The target is PTS system transporter subunit IIB.

Target sequence: MNKKIVAVCESERSLNSLKMAANDLGFDLVYEIQENDNIKNELSIYDIEDASIVLFVTSDSIESIEKIDRFIDREFYEVDPKYIIEDAKSIVSEILIDLN

Starting antibody Fv, with heavy (HC) and light (LC) chains each numbered sequentially: VH: QVQLVQSGAEVKKPGASVKVSCKGSGYDIRYAINHWVRQAPGQRLEWIGEIEVDDGDAKYNQKFKGRVTLTVDISASTAYMELSSLRSEDTAVYYCARAFLFLIHPTSEIWGQGTLVTVSS VL: DVVMTQSPLSLPVTPGEPASISCRSSQSLLDSDGHIFLNWYLQKPGQSPQLLIYGDFRRASGVPDRFSGSGSGTDFTLKISRVEAEDVGVYYCMQSLQYPRTFGQGTKVEIK

A model of the two together, with the target as the first chain:
């Protein structure tokens, strides 16, 4: 079964990089974008509960994430968007290795 | 699975140099920050420096300025710390540690087993 | 250099009781993005340091929830809600906002 990664991204740039990584590595990606306190493509509770890992791809503190309570019981990584934009495939590969 | 294995204990005379190795396995060393920390007997932990593996950017504690060199051999997945002009006060256990460069909080979460360096006449 | 000051330096404990360790920094450890750059480590007898708490008071992987960090600006606290025998060792706070990275003196926790 493919790993399912759930992501909260601060930008389309970060998201597009993750989409390319999902295609290259073969993992399932479910995502939302939070910009200016707005959520686009809001994740369902089912998506979050089914995830292998949650990624916060945001520069700000996790306390500023809208509806953060959805993730209260989830293991997650706080990833600097700069590195995702530069090479999401490599970063996600390292995270997937670390999970095992 | 992920681990850092350091070179063995060393006994050196004052004025000599020591080079401690730290071999990583189970991760891509290019996305690592390798930290070096020492602990003299009965003393607090003391940060020596760090090196970002990808570009070789090193930061040093100015206490050691001119005596410490951090390097990485990417092909061998091994970080090195060389300390020159050794003094008896440099007797300590030297640790390497790894942080992920790409995290908001790149913290030292994996540590080597430590290398005892003894400097004595 | 940012000076990190821990208290107490020695903390005898009874298993099952709470424990609290204080760490004060000479400069704020809050960056412009609202992140805190304070870590807590435990060094058990004869072992390498292990990370307990890192930035924004997150528990490291595998660390029991009886450990928690708190604080703001320059004053920080590590709490152990119920001390267990395996919690003995020396606890260090460390700041990672400024170079050089600096550690507190350590707090030796031992069974009384």
């Amino acid at each position: 079964m493919n790993k399912k990664i759930v992501a909260v991204c601060e930008s389309e740039r970060s998201l597009n990089s993750l989409k390319m990584a999902a295609n290259d590595l073969g993992f399932d990606l479910v995502y939302e974008i939070q910009e200016n306190d707005n959520i686009k493509n809001e994740l369902s509770i089912y998506d979050i509960e089914d995830a292998s890992i949650v990624l916060f791809v945001t520069s700000d503190s996790i306390e500023s994430i809208e509806k953060i309570d959805r993730f209260i019981d989830r293991e997650f990584y706080e990833v600097d968007p700069k590195y995702i934009i530069e090479d999401a495939k490599s970063i996600v590969s390292e995270i997937l290795i670390d999970l095992n | 699975q992920v681990q850092l294995v350091q070179s063995g204990a060393e006994v050196k005379k004052p004025g000599a140099s020591v080079k401690v190795s730290c071999k990583g396995s189970g991760y891509d060393i290019r996305y690592a920050i390798n930290h070096w920390v020492r602990q003299a007997p009965g003393q607090r932990l003391e940060w020596i420096g760090e090196i970002e593996v990808d570009d070789g950017d090193a930061k040093y504690n100015q206490k050691f300025k001119g005596r410490v060199t951090l390097t990485v051999d990417i092909s061998a997945s091994t970080a090195y710390m060389e300390l020159s002009s050794l003094r008896s006060e440099d007797t300590a256990v030297y640790y390497c540690a790894r942080a992920f460069l790409f995290l908001i909080h790149p913290t030292s979460e994996i540590w080597g087993q430590g290398t005892l360096v003894t400097v004595s006449s | 250099d940012v000076v990190m000051t821990q208290s107490p330096l020695s903390l005898p404990v009874t298993p099952g009781e709470p424990a609290s360790i204080s760490c004060r920094s000479s400069q704020s450890l809050l960056d412009s993005d609202g992140h805190i750059f304070l870590n807590w480590y435990l060094q058990k007898p004869g072992q390498s340091p292990q990370l307990l708490i890192y930035g924004d008071f997150r528990r490291a992987s595998g660390v029991p929830d009886r450990f928690s960090g708190s604080g703001s600006g320059t004053d920080f606290t590590l709490k152990i809600s119920r001390v267990e025998a395996e919690d003995v060792g020396v606890y260090y706070c460390m700041q990672s906002l400024q170079y050089p990275r600096t550690f507190g003196q350590g707090t030796k926790v031992e069974i009384k």

Every structure and binding verdict here comes from prediction, not measurement.

## Variant 1: HC D54R

Engineered into the starting design, the HC D54R swap is predicted to tighten binding. The aspartate in CDR-H2 has no lasting contact, whereas arginine rests against target Y83 and forms a salt bridge with target E86. Its reach and positive charge plausibly suit this acidic patch. This variant becomes the template, the best design so far and the base for further swaps.

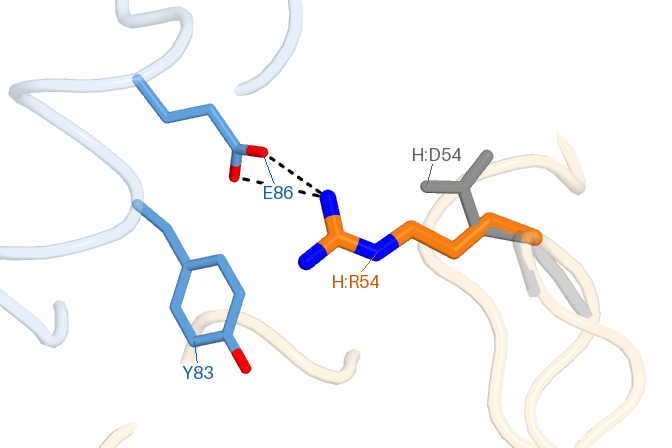
HC D54R, with the old side chain in gray, the new one in orange, and target Y83 and E86 in blue. Dashes in these pictures mark polar contacts in a single prediction; the description keeps to bonds found in a majority of the models.

## Variant 2: HC R54Q

With HC R54Q, the antibody likely ranks below the template in predicted binding. Glutamine holds neither target Y83 nor E86, suggesting that a shorter, neutral side chain cannot replace arginine. HC Y31 gains a hydrogen bond to target D87, apparently too little to compensate.

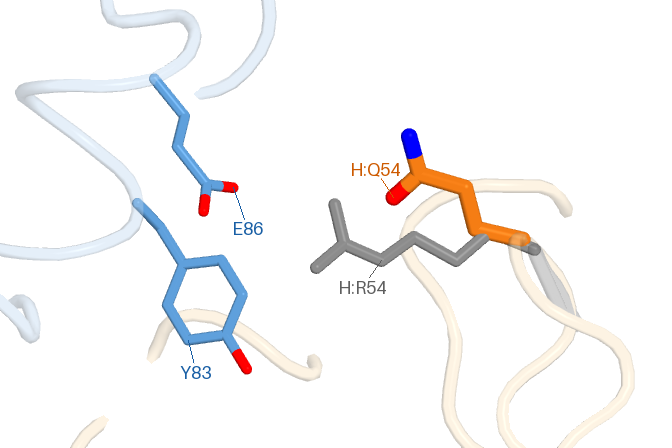
HC R54Q beside target Y83 and E86.

## Variant 3: HC L101M

After HC L101M, predicted binding holds steady. Leucine and methionine, similarly sized hydrophobes, both lean on target Y83 from CDR-H3. The template keeps leucine.

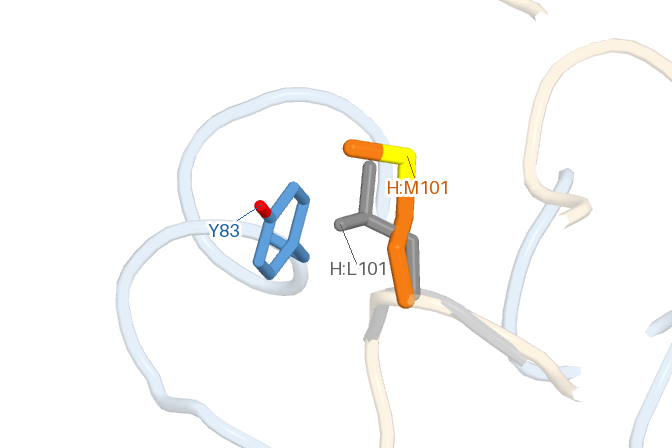
HC L101M beside target Y83.

## Variant 4: HC L103H and LC R58M

Built into the template together, HC L103H and LC R58M are predicted to loosen binding sharply. In the template, HC L103 in CDR-H3 lies against target Y77, while LC R58 in CDR-L2 touches target I62 and F76 and pairs with target E63 and E78.

The variant cannot be placed reliably, so its contacts are unknown. Making a hydrophobic contact polar could hurt, as could removing a charge, but neither swap can be singled out.

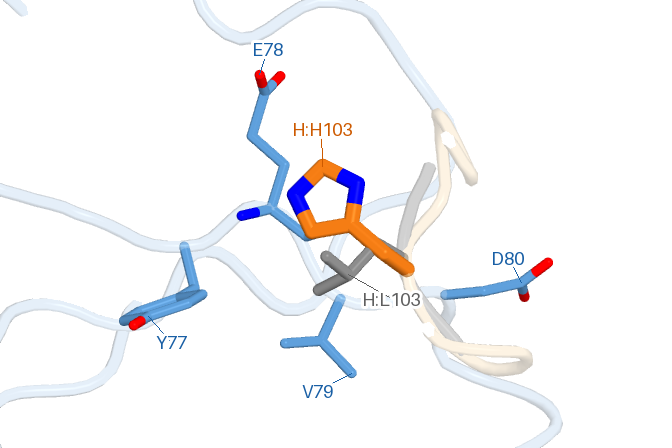
HC L103H, overlaid on the template's pose, with target Y77, E78, V79 and D80.

## Variant 5: HC S108L

With HC S108L, the antibody is expected to bind less well than the template. The CDR-H3 serine hydrogen-bonds to target D98, while leucine finds no stable partner. Elsewhere, LC R58 loses its contact with target I62 and its salt bridge to target E63.

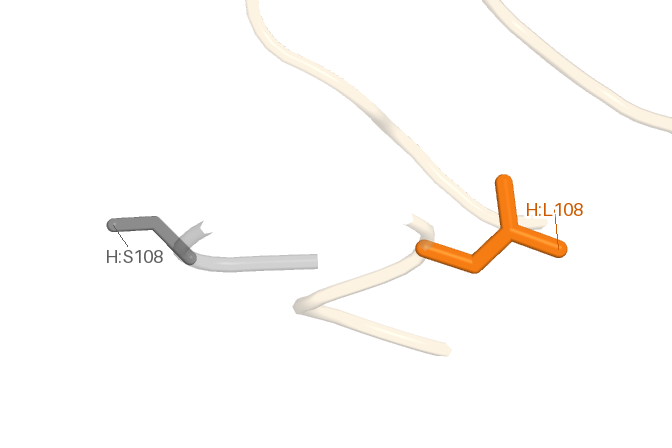
HC S108L, with the template overlaid on the new pose and no target residue close enough to draw.

## Variant 6: HC S108I

After HC S108I, modelled binding stays about level. Isoleucine also gives up the bond to target D98, so that loss alone cannot explain leucine's result. Here LC R58 again leaves target I62, but keeps the E63 bridge and gains a hydrogen bond to the target F76 backbone, which may compensate. Serine stays in the template.

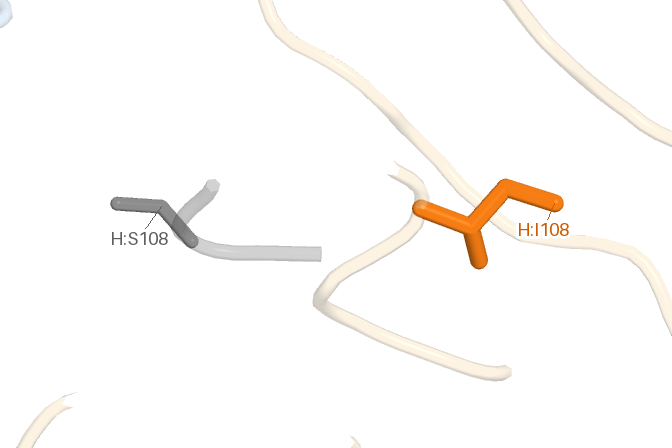
HC S108I, with the template overlaid on the new pose and no target residue within drawing range.

## Variant 7: HC I104S

Introduced into the template, HC I104S is predicted to weaken binding greatly. This CDR-H3 position keeps its backbone-to-backbone hydrogen bond and packing with target E78, but serine no longer covers target D80. LC H35 also loses its hydrogen bond to the target S59 backbone. Isoleucine's hydrophobic bulk probably helps seat the loop along the target strand.

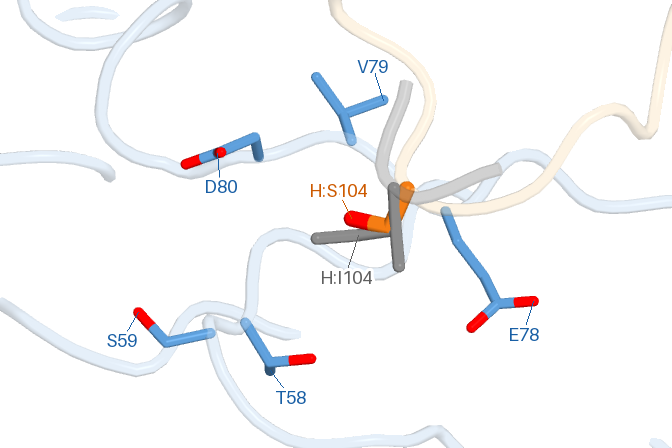
HC I104S among target T58, S59, E78, V79 and D80.

## Variant 8: HC G26L

With HC G26L, the antibody ranks alongside the template in predicted binding. Glycine and leucine both merely graze target I97 from CDR-H1, so the extra bulk seems to add little, and the swap is dropped.

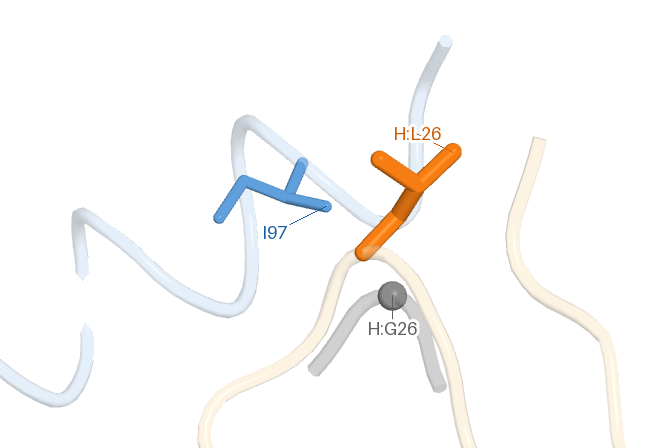
HC G26L near target I97.

## Variant 9: HC Y27V

After HC Y27V, computed binding deteriorates versus the template. The CDR-H1 tyrosine only brushes target E94, and valine only brushes target E94 and I97. These contacts do not explain the decline, though the ring may support the loop's shape.

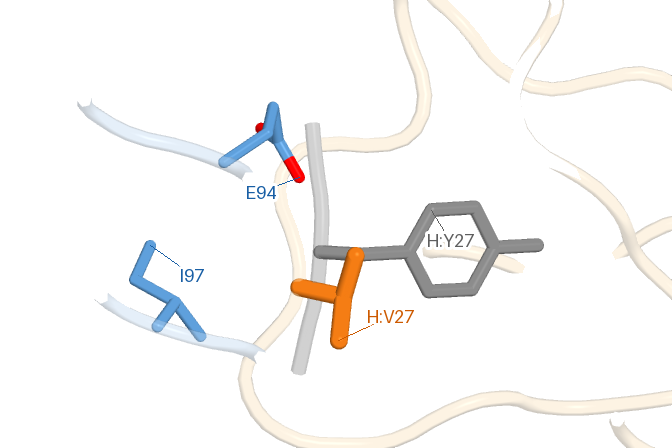
HC Y27V near target E94 and I97.

## Variant 10: HC D28A

Engineered into the template, HC D28A is predicted to strengthen binding. The CDR-H1 aspartate touches target E94 and makes a backbone hydrogen bond to it, but also brings two negative charges together. Alanine has no persistent contact, so relief of that repulsion is the likely benefit.

Nearby, HC R30 gains a backbone hydrogen bond to target E94, and HC Y31 meets target Y83 and hydrogen-bonds to target E86. This becomes the template.

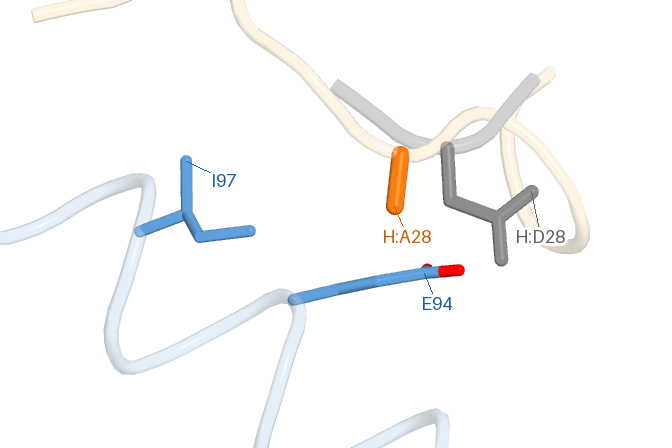
HC D28A near target E94 and I97.

## Variant 11: HC T107A

With HC T107A, the antibody is expected to bind about as well as the template. Neither residue consistently reaches the target from this CDR-H3 position, and threonine stays.

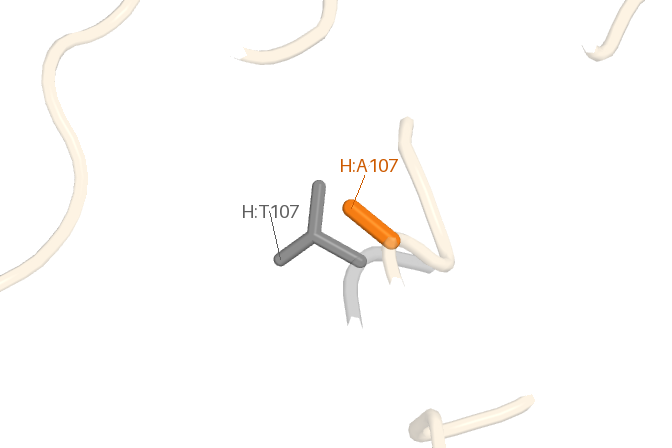
HC T107A, with no target residue near enough to show.

## Variant 12: HC L101Y

After HC L101Y, predicted binding falls far below the template's. Tyrosine still meets target Y83, but HC F102 loses contact with target V79, and HC Y31 loses its hydrogen bond to target E86. Since methionine is tolerated here, the larger, rigid ring may be displacing its neighbours.

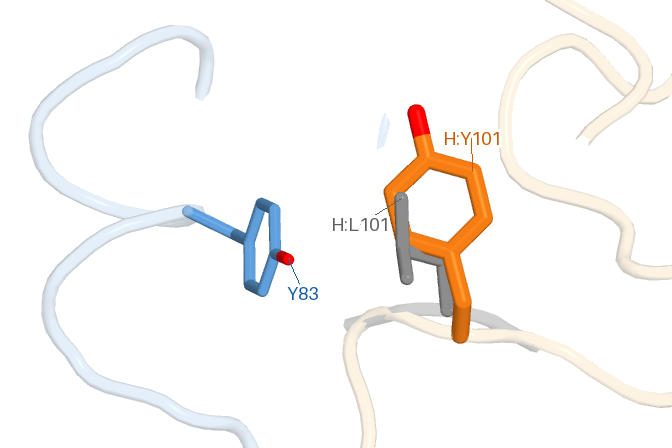
HC L101Y beside target Y83.

## Variant 13: HC Y27D and HC R54Y

Added together, HC Y27D and HC R54Y are predicted to loosen binding relative to the template. HC Y54 forfeits the salt bridge to target E86 and finds no steady replacement. HC D27 grazes target I97, where tyrosine had no stable contact. HC Y31 also lets go of target E86 and E94 while bonding to target D87. Other swaps at both positions hurt individually, so either could contribute.

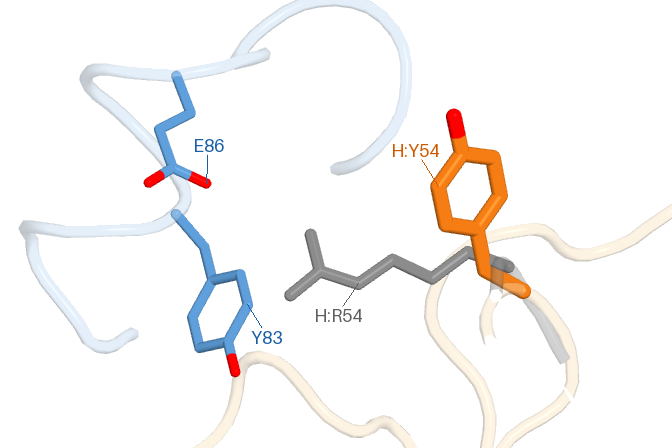
HC R54Y beside target Y83 and E86.

## Variant 14: LC R58K

With LC R58K, the antibody ranks below the template in modelled binding. Lysine keeps the contact with target F76 and the salt bridge to target E78, but loses target I62 and E63. Charge alone seems insufficient, perhaps because arginine's broad tip spans more of this surface.

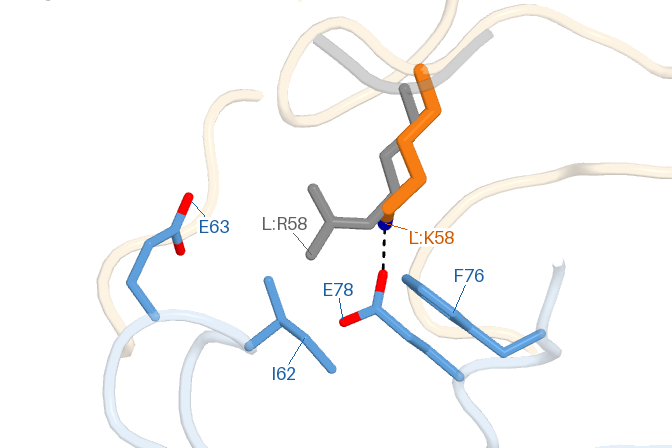
LC R58K among target I62, E63, F76 and E78.

## Variant 15: HC H105Y and LC D33Y

After HC H105Y and LC D33Y, predicted binding improves over the template. In CDR-H3, HC Y105 settles against target E78, which histidine hardly reached. In CDR-L1, LC Y33 replaces a negative charge near target D60, lies against target S59 and D60, and makes a backbone-to-backbone hydrogen bond with target S61.

LC R58 loses its bridge to target E63, but added packing and reduced repulsion may outweigh that. Neither swap is tested alone, and both enter the template.

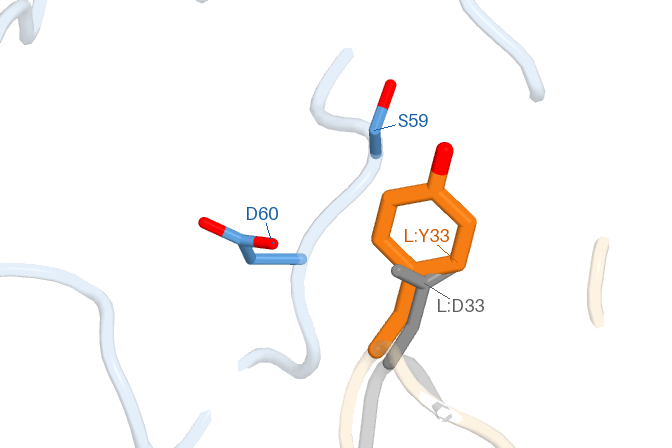
LC D33Y beside target S59 and D60.

## Variant 16: HC A28D

Put into this template, HC A28D is predicted to weaken binding severely. Alanine has no regular target contact to lose, and the variant yields no trustworthy structure to inspect. Renewed repulsion from target E94 would fit variant 10, but remains an inference. Alanine stays.

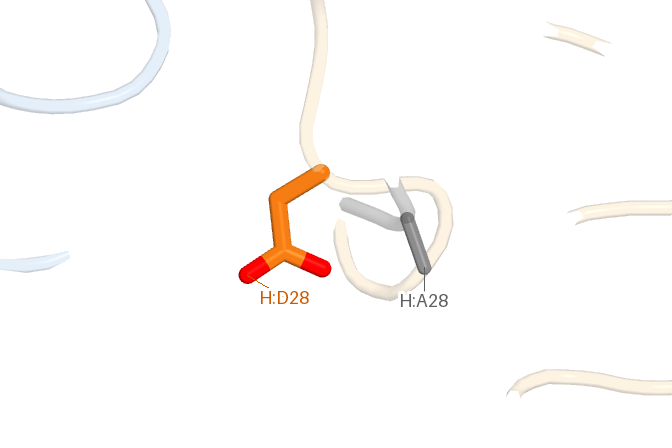
HC A28D, overlaid on the template's pose, with no target residue close enough to draw.

## The best design

Variant 15 is the best overall, with predicted binding far better than the start's. It carries HC D28A, HC D54R, HC H105Y and LC D33Y.

Final sequence: VH: QVQLVQSGAEVKKPGASVKVSCKGSGYAIRYAINHWVRQAPGQRLEWIGEIEVRDGDAKYNQKFKGRVTLTVDISASTAYMELSSLRSEDTAVYYCARAFLFLIYPTSEIWGQGTLVTVSS VL: DVVMTQSPLSLPVTPGEPASISCRSSQSLLDSYGHIFLNWYLQKPGQSPQLLIYGDFRRASGVPDRFSGSGSGTDFTLKISRVEAEDVGVYYCMQSLQYPRTFGQGTKVEIK

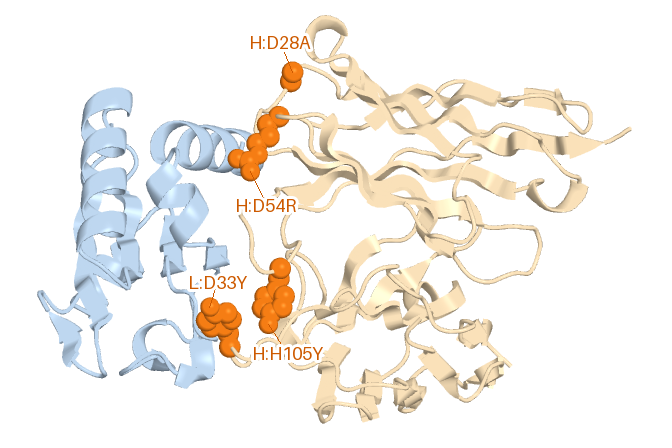
The final complex, with the target in pale blue, the antibody in pale orange, and side chains that differ from the start as orange spheres.

## What this target wants

The predictions favor a hydrophobic CDR-H3, from HC F100 to Y105, at the heart of the interface. HC F102 and I104 pair their backbones with target D80 and E78, while the HC F102 ring nestles among target V79, Y83, I91 and I95. Keep hydrophobic bulk at HC 104, and use leucine or methionine rather than tyrosine at HC 101. Alongside, HC Y31 covers the target's helical surface from Y83 to E94.

Around that core, the target is acidic, and the predictions favor arginine at HC 54, facing target E86, and at LC 58, beside target F76, where even lysine falls short. They also favor alanine at HC 28, tyrosine at HC 27 and, as a pair, tyrosines at HC 105 and LC 33. The swaps tried at HC 26, 107 and 108 bring no predicted gain. Avoid aspartates facing the target's own acidic side chains, most clearly at HC 28 beside target E94.